The target was a signal peptidase I from Streptosporangiaceae, possibly a single domain of this enzyme, which cuts signal peptides from exported proteins. Its binding site consisted mostly of loops, with prolines, alanines and larger hydrophobic side chains set among charged residues.

Target sequence: MTGWIFTVLGGALTLSAVYVRRRFVAVTIEGESMAPTFTGGERVLVRRRGVARLRRGDVVVVRWKPPPDVNGEEHEGHKLLVKRVTAVAGDPIPADVAPAADRPARSPVPDGAFIVRGDNAAISLDSRTCGLFGADNLLGIMIRRLA

The starting binder, a helical miniprotein of 94 residues: DADFIIASRIVLLVKIIDKYKEDRKDYEEQGYDVYKLAEDRLESAFESLKKLKLFKEDELEKAFEKFKKVVKEFFEKKEPPDLYKELKKLLEKR

Structure prediction before any mutation:
């Protein structure tokens, strides 16, 4: 068998691997903010997705940049949060999210924005503290559990 | 990372409680109890602090109960306490 067949197969495998890596990412659940739905250490497969396609109930991974501290010092890097979408554009902003979103309660979520909560309401760091999330925050949607 | 998460939650918690007080009339006209909303945010922050295991649980519970009183005064007084300073004081090692 000729060497060109192995070169084509190798090229196809490489392109397939790049495609999968660009569209999917495995994320390890940290902490208990999504308990009892997910526990710490579980791995989930996340597919990249645009904000316009989000629906209430979707489990998403978002990037969040904490605010500067009281001295104005900015923290480097982003925190990854795994949370559930509870409101999308047009939905009324809940009263327990409104102050963090800096918008009136019951006013509509703006286009391009969404609200998330952890399933473990008691401890979750989510939109009730962080406010609205947008396209710049969205990494993707969980499509299945892995291990 | 723990210090980072704590600092972020403290800054945001105080800002959120400030917003509830600032907009209190609007919330109450819609039927919300701003004190209960603020207390829920406070409770969530303290439950998160328990997970970090930086504090003895009984000391953290005492700080939580004291800070609830400070928040109540914040809503009731014309010259309210400085929530950030009071929270820092309660969380510092004694």
């Amino acid at each position: 068998m000729t060497g060109w067949i192995f070169t084509v197969l190798g090229g196809a495998l490489t392109l397939s691997a790049v495609y999968v890596r660009r569209r999917f990412v495995a994320v390890t659940i940290e902490g208990e903010s999504m308990a009892p739905t997910f526990t710490g250490g579980e791995r989930v497969l996340v597919r990249r997705r645009g904000v316009a396609r989000l629906r209430r109930g979707d489990v998403v991974v978002v990037r969040w940049k904490p605010p500067p501290d009281v001295n104005g010092e900015e923290h480097e890097g982003h925190k990854l949060l795994v949370k559930r979408v509870t409101a999308v554009a047009g939905d009324p902003i809940p009263a327990d999210v409104a102050p963090a979103a800096d918008r009136p309660a019951r006013s509509p979520v703006p286009d391009g924005a969404f609200i998330v909560r952890g399933d473990n309401a008691a401890i979750s760091l989510d939109s009730r503290t962080c406010g609205l999330f947008g396209a710049d925050n969205l990494l993707g949607i969980m499509i299945r559990r892995l291990a | 990372d723990a210090d980072f998460i704590i600092a972020s939650r403290i800054v945001l918690l105080v800002k959120i409680i400030d917003k509830y007080k600032e907009d209190r009339k609007d919330y109450e006209e819609q039927g919300y109890d701003v004190y209960k909303l603020a207390e829920d945010r406070l409770e969530s922050a303290f439950e998160s602090l328990k997970k970090l295991k930086l504090f003895k649980e009984d000391e953290l519970e005492k700080a939580f109960e004291k800070f609830k009183k400070v928040v109540k005064e914040f809503f009731e007084k014309k010259e309210p306490p400085d929530l950030y300073k009071e929270l820092k004081k309660l969380l510092e090692k004694r």

Every verdict on binding came from a prediction of the interface, with structures and outcomes alike computed rather than measured. Each mutant was made from the best binder so far, called the incumbent.

## Mutant 1: L12A, Q30L, S44K

In the binder's first helix, L12 lay against target W64, P67 and T129, and Q30 hydrogen-bonded to target R106. S44, in the second helix, bonded to the backbone of target A122.

The mutant came out far behind in the prediction, with no reliable binding pose. Lost hydrophobic bulk or lost hydrogen bonds could have been responsible, but the effects could not be separated.

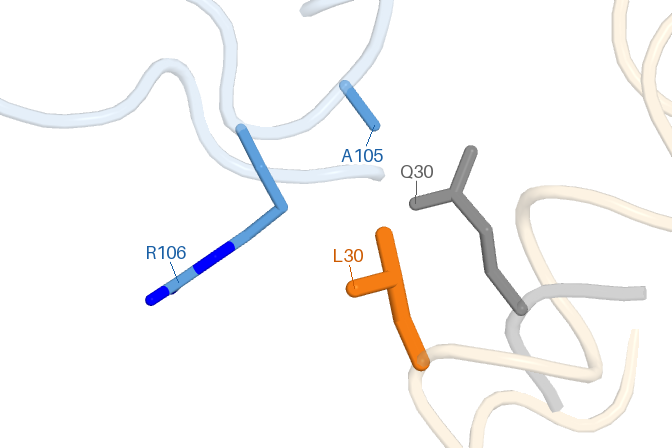
Q30L beside target A105 and R106, with the old side chain gray, the new one orange and target residues blue. In every panel, a dashed line is a polar contact in that particular model; the discussion ignores those that don't recur across predictions.

## Mutant 2: K19E, Y27N, L37F

Binder K19, in the first helix, touched target P99 and formed a salt bridge with target D102. Binder Y27 rested on target A95, while L37, in the second helix, grazed target A95 and D96.

The combination was computed to be strongly unfavorable, and the binder could not be placed with confidence. A glutamate facing target D102 may have turned attraction into repulsion, though either other substitution could have contributed.

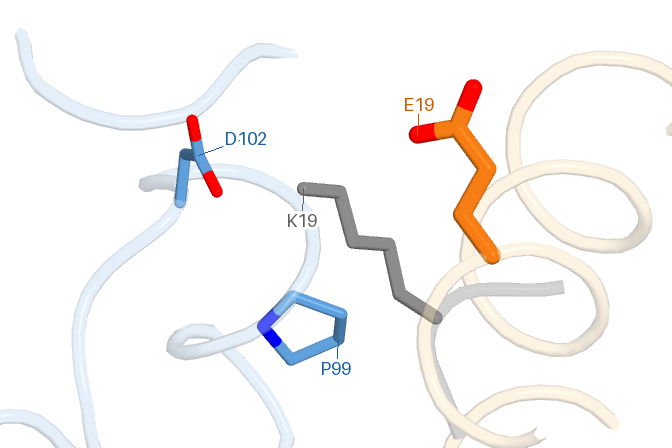
K19E near target P99 and D102, with the mutant overlaid on the incumbent's pose.

## Mutant 3: S44N

Binder S44 reached from the second helix to hydrogen-bond with the backbone of target A122.

With asparagine there, the modelled interface improved, and this mutant became the incumbent. N44 bonded to the backbone of target A121, A122 and S124. Its longer side chain, whose amide both donates and accepts hydrogen bonds, probably matched this loop better than a short hydroxyl.

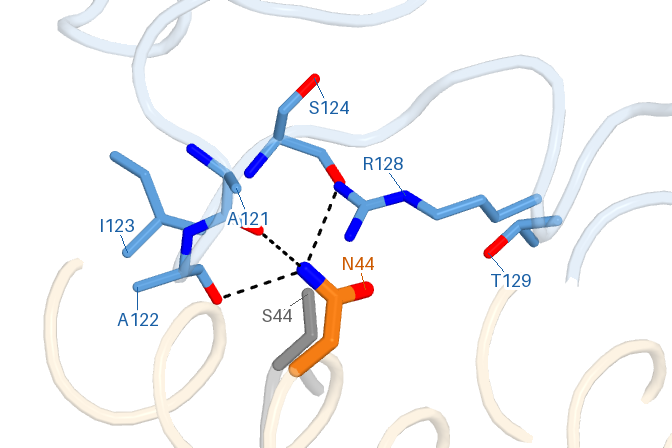
S44N with target A121, A122, I123, S124, R128 and T129.

## Mutant 4: N44S, K51S, Y84E

These substitutions reverted the loop-binding N44 and replaced binder K51 (second helix) and Y84 (fourth helix), which contacted target I123 and V70 respectively.

The mutant underperformed in silico. S44 kept only the bond to target A122, and S51 still met target I123. E84 scarcely reached target V70, which binder K88 now contacted. Losing the asparagine's bonds plausibly explained some of the decline.

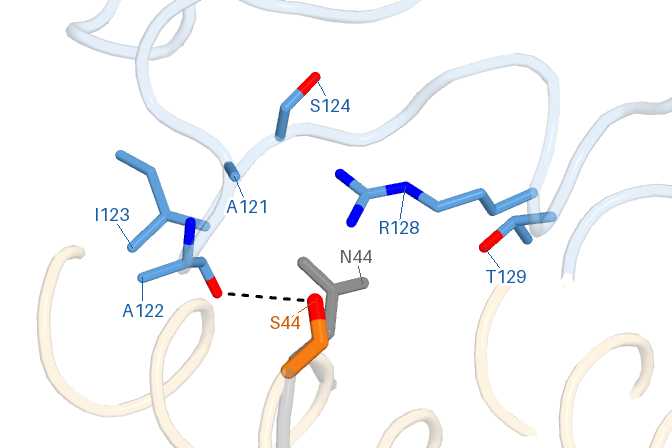
N44S beside target A121 to S124, R128 and T129.

## Mutant 5: R9A, R41Q, S48F

Binder R9, in the first helix, leaned on target L125. In the second helix, R41 lay against target R128 despite their shared positive charge, and S48 touched target I123.

Together the substitutions were predicted to be severely damaging, leaving no dependable pose. Any relief from charge repulsion may have been outweighed by lost arginine packing or by crowding from the phenylalanine.

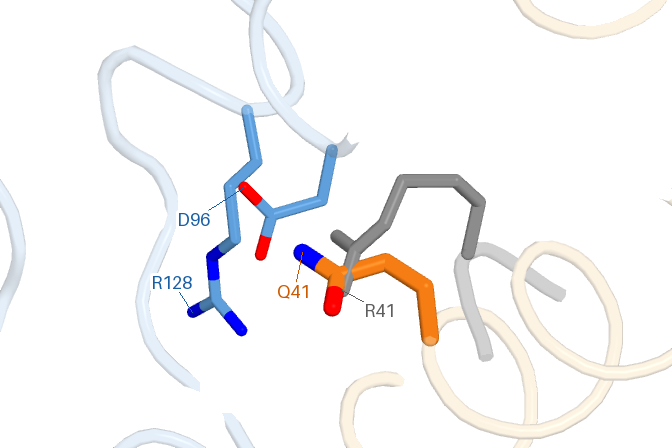
R41Q near target D96 and R128, with the mutant superimposed on the incumbent's pose.

## Mutant 6: Q30D

Late in the first helix, binder Q30 packed against target R106 and hydrogen-bonded to it through its own backbone.

The modelled interface deteriorated sharply. Although aspartate can pair with arginine, D30 made only marginal contact with target R106. Glutamine's reach apparently mattered more than a complementary charge.

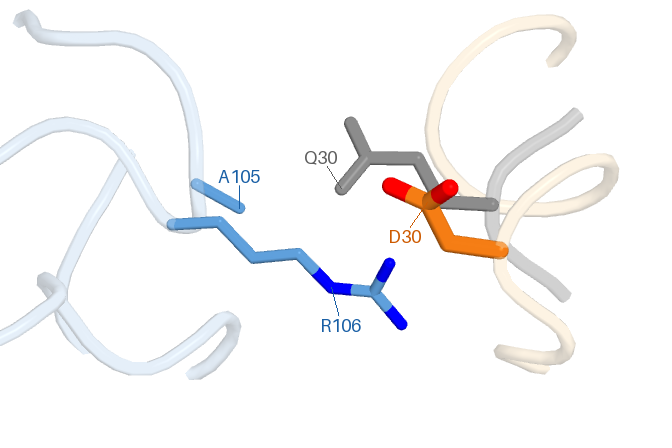
Q30D next to target A105 and R106.

## Mutant 7: F4Q

Near the start of the first helix, the ring of binder F4 sat against target P66, H75 and K79.

Glutamine came out far behind in the prediction. Q4 only brushed target E73 and H75, and binder S8, R9 and V11 lost their contacts with target P67, L125 and D69 respectively. A new hydrogen bond from binder R41 to target T129 did not compensate. The ring probably helped seat this whole end of the helix.

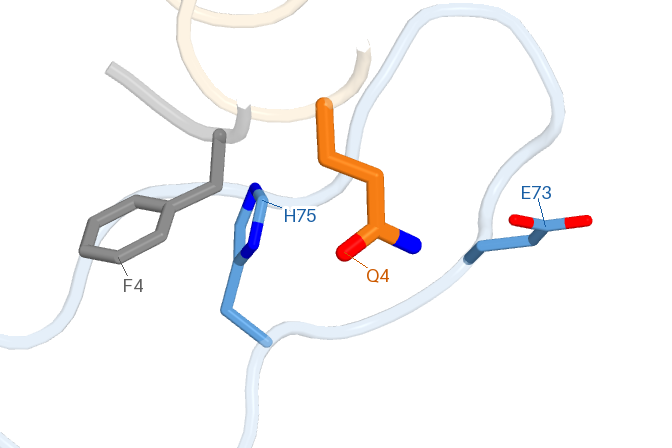
F4Q near target E73 and H75, with the incumbent overlaid on the mutant's pose.

## Mutant 8: Y32S

Binder Y32, in the loop after the first helix, lay against target A95 and R106 and hydrogen-bonded to the arginine.

Serine was computed to be highly unfavorable, and no trustworthy pose emerged. It retained a hydroxyl but presumably lacked the reach and packing surface of the ring.

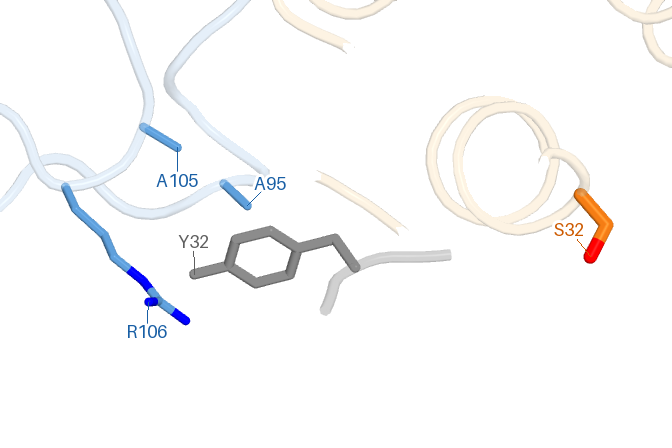
Y32S with target A95, A105 and R106, the mutant placed on the incumbent's pose.

## Mutant 9: A7G, Y20F, Y27L

Along the binder's first helix, A7 skimmed target D69, Y20 bonded to the backbone of target A95 and touched target P99, and Y27 contacted target A95 and A105.

This mutant underperformed badly in silico, and its placement was uncertain. Glycine can loosen a helix, and both tyrosine substitutions altered the contact surface, so no single cause could be assigned.

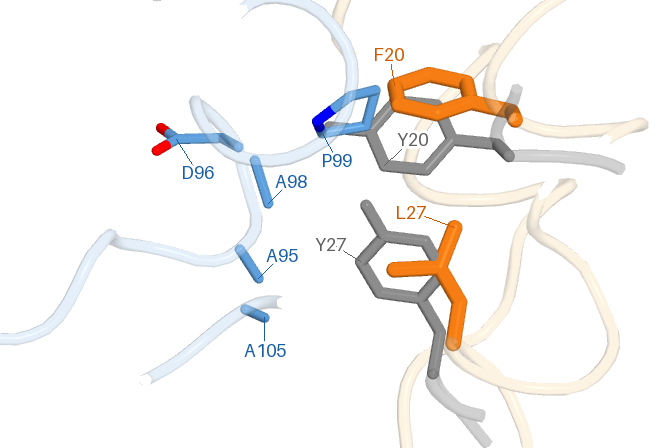
Y20F and Y27L among target A95, D96, A98, P99 and A105.

## Mutant 10: Y27F

This substitution removed only the hydroxyl from binder Y27, the residue resting on target A95 and A105.

It was predicted to be very damaging, with no well-defined pose. The contacts did not explain this, since Y27 had shown no hydrogen bond to the target. Still, the result suggested that losing this tyrosine had also hurt mutants 2 and 9.

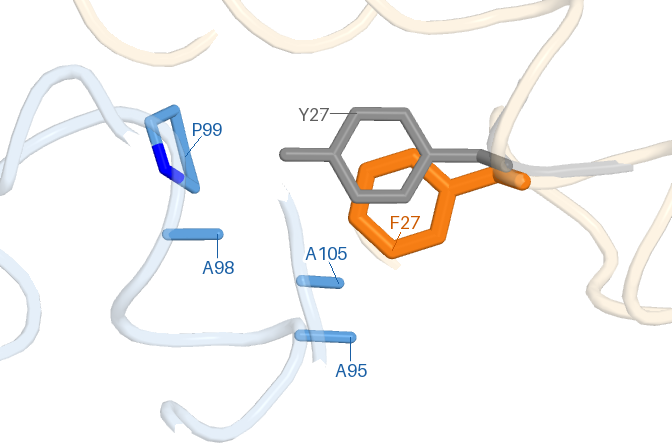
Y27F beside target A95, A98, P99 and A105, with the mutant overlaid on the incumbent's pose.

## Mutant 11: F4Y, I5W, S8A

Early in the binder's first helix, F4 contacted target P66, H75 and K79, I5 hardly reached target K79, and S8 met target P66 and P67.

The mutant came out ahead in the prediction and became the incumbent, retaining N44. Y4 hydrogen-bonded to the backbone of target P66, P67 and H75 while packing against target P66, E74 and H75. W5 spread across target W64, P66, K79 and L125, and A8 touched target P66.

The tyrosine plausibly added polar anchoring without giving up the ring, the tryptophan covered an underused hydrophobic surface, and the alanine suited the helix. None was tested alone, so the credit belonged to the set.

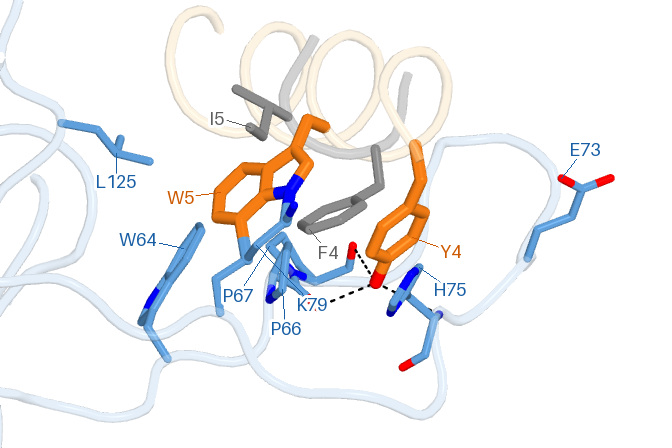
F4Y and I5W with target W64, P66, P67, E73, H75, K79 and L125.

## Mutant 12: E47M

Binder E47, in the second helix, made only glancing contact with target A122 and I123.

Methionine was predicted to be tolerated, with no clear gain, so the incumbent stayed. M47 remained just as peripheral, which probably explained the indifference. Binder Y4 lost its bond to target P66 without evident cost.

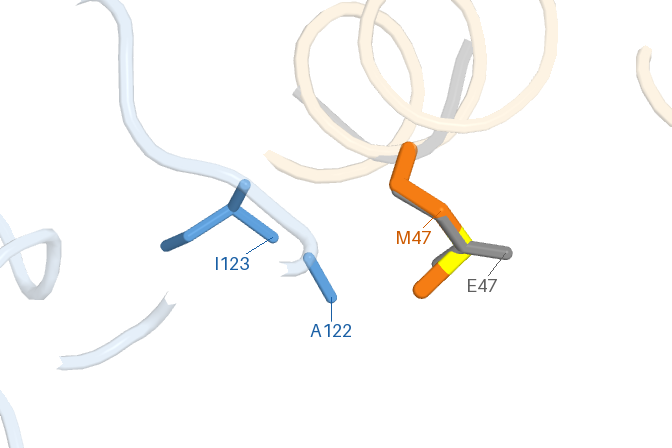
E47M near target A122 and I123.

## Mutant 13: Y20L, E43K, E47M

Binder Y20 bonded to the backbone of target A95 and rested on target P99. In the second helix, E43 grazed target A122, and E47 grazed target A122 and I123.

The mutant came out about level in the prediction and was not kept. L20 lost the hydrogen bond but still met target P99, while K43 and M47 stayed marginal. Binder A8 and L37 gained contacts with target P67 and D96 respectively, and binder S48 left target I123. The Y20 hydrogen bond therefore seemed dispensable, at least in this setting.

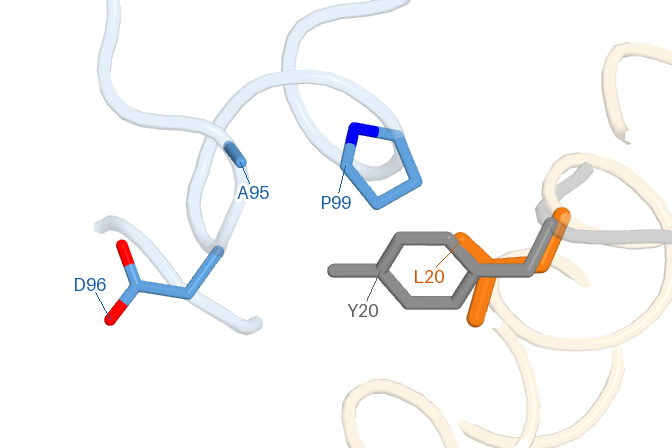
Y20L beside target A95, D96 and P99.

## Mutant 14: Y4L, K19H, R41L

Binder Y4 held the target loop around P66 and H75 through packing and hydrogen bonds. Binder K19 paired with target D102 and touched target P99, and binder R41 lay along target R128.

The modelled interface deteriorated greatly. L4 kept only its packing with target H75, H19 met target P99 without the salt bridge, and L41 merely skimmed target R128 and T129. Elsewhere, binder Y27 gained target P99, L37 shifted from target A95 to D96, and S48 lost target I123. Removing the ring at position 4 echoed mutant 7, though each substitution may have contributed.

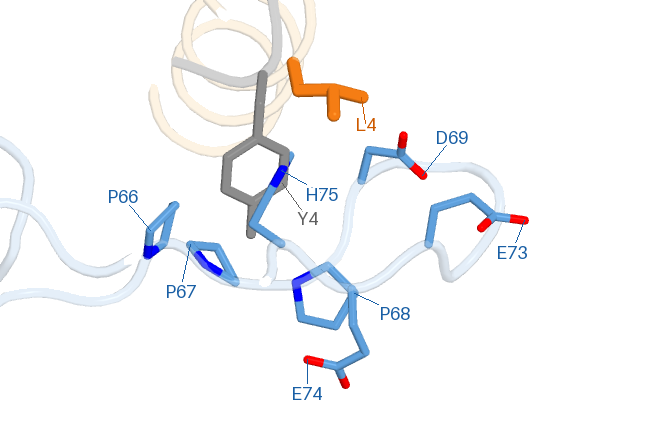
Y4L with target P66 to D69 and E73 to H75.

## Mutant 15: I16V, L37T, R41N

Midway along the first helix, binder I16 nestled against target P99, A100 and T129. Binder L37 touched target A95, and binder R41 flanked target R128.

The set was computed to be strongly unfavorable and gave no reliable pose. Every replacement was smaller, suggesting a collective loss of packing.

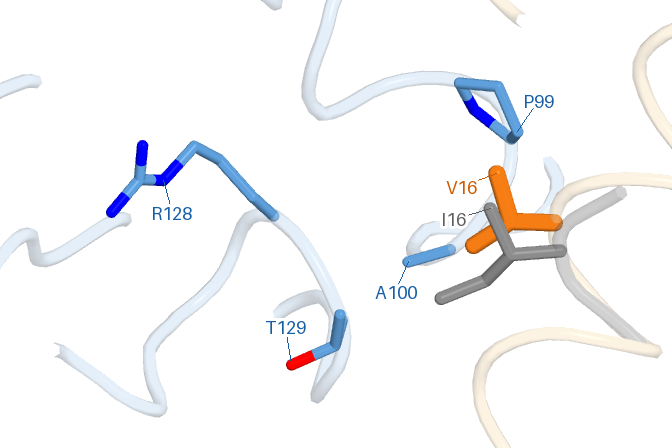
I16V among target P99, A100, R128 and T129.

## What the target favored

The best design was mutant 11, which carried F4Y, I5W, S8A and S44N. It far outperformed the starting binder in silico, with a confidently predicted interface.

Final sequence: DADYWIAARIVLLVKIIDKYKEDRKDYEEQGYDVYKLAEDRLENAFESLKKLKLFKEDELEKAFEKFKKVVKEFFEKKEPPDLYKELKKLLEKR

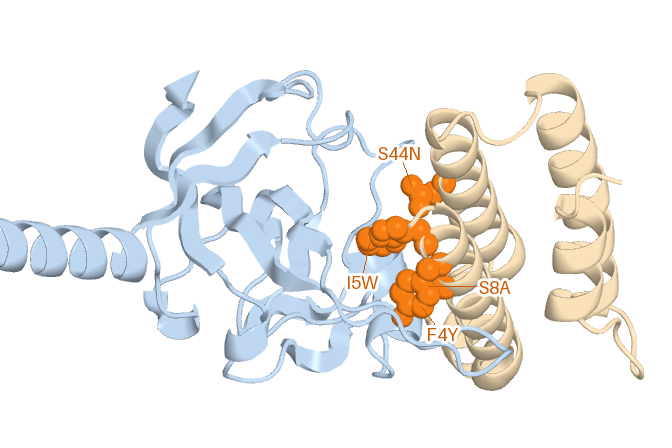
The final complex, with the target pale blue, the binder pale orange and side chains differing from the start as orange spheres.

The predictions favored aromatic residues early in the binder's first helix: Y4 to pack against a target loop and bond to its backbone, and W5 to cover the patch around target W64, accompanied by a small A8. In the second helix they favored asparagine at 44, bonding to the backbone of target A121, A122 and S124. Single substitutions supported keeping binder Y27, Q30 and Y32 around target A95 and R106. Evidence for the binder's hydrophobic L12 and I16, salt-bridging K19 and long R9 and R41 was less direct, because these changed only in combinations.

Binder positions 43 and 47 tolerated changes of charge, and position 20 accepted leucine alongside them. The predictions argued against removing the ring at 4 or 32, dropping the hydroxyl at 27, or shortening the side chain at 30 for the sake of charge. No mutant replacing binder R41 fared well either, despite its apparent charge conflict with target R128.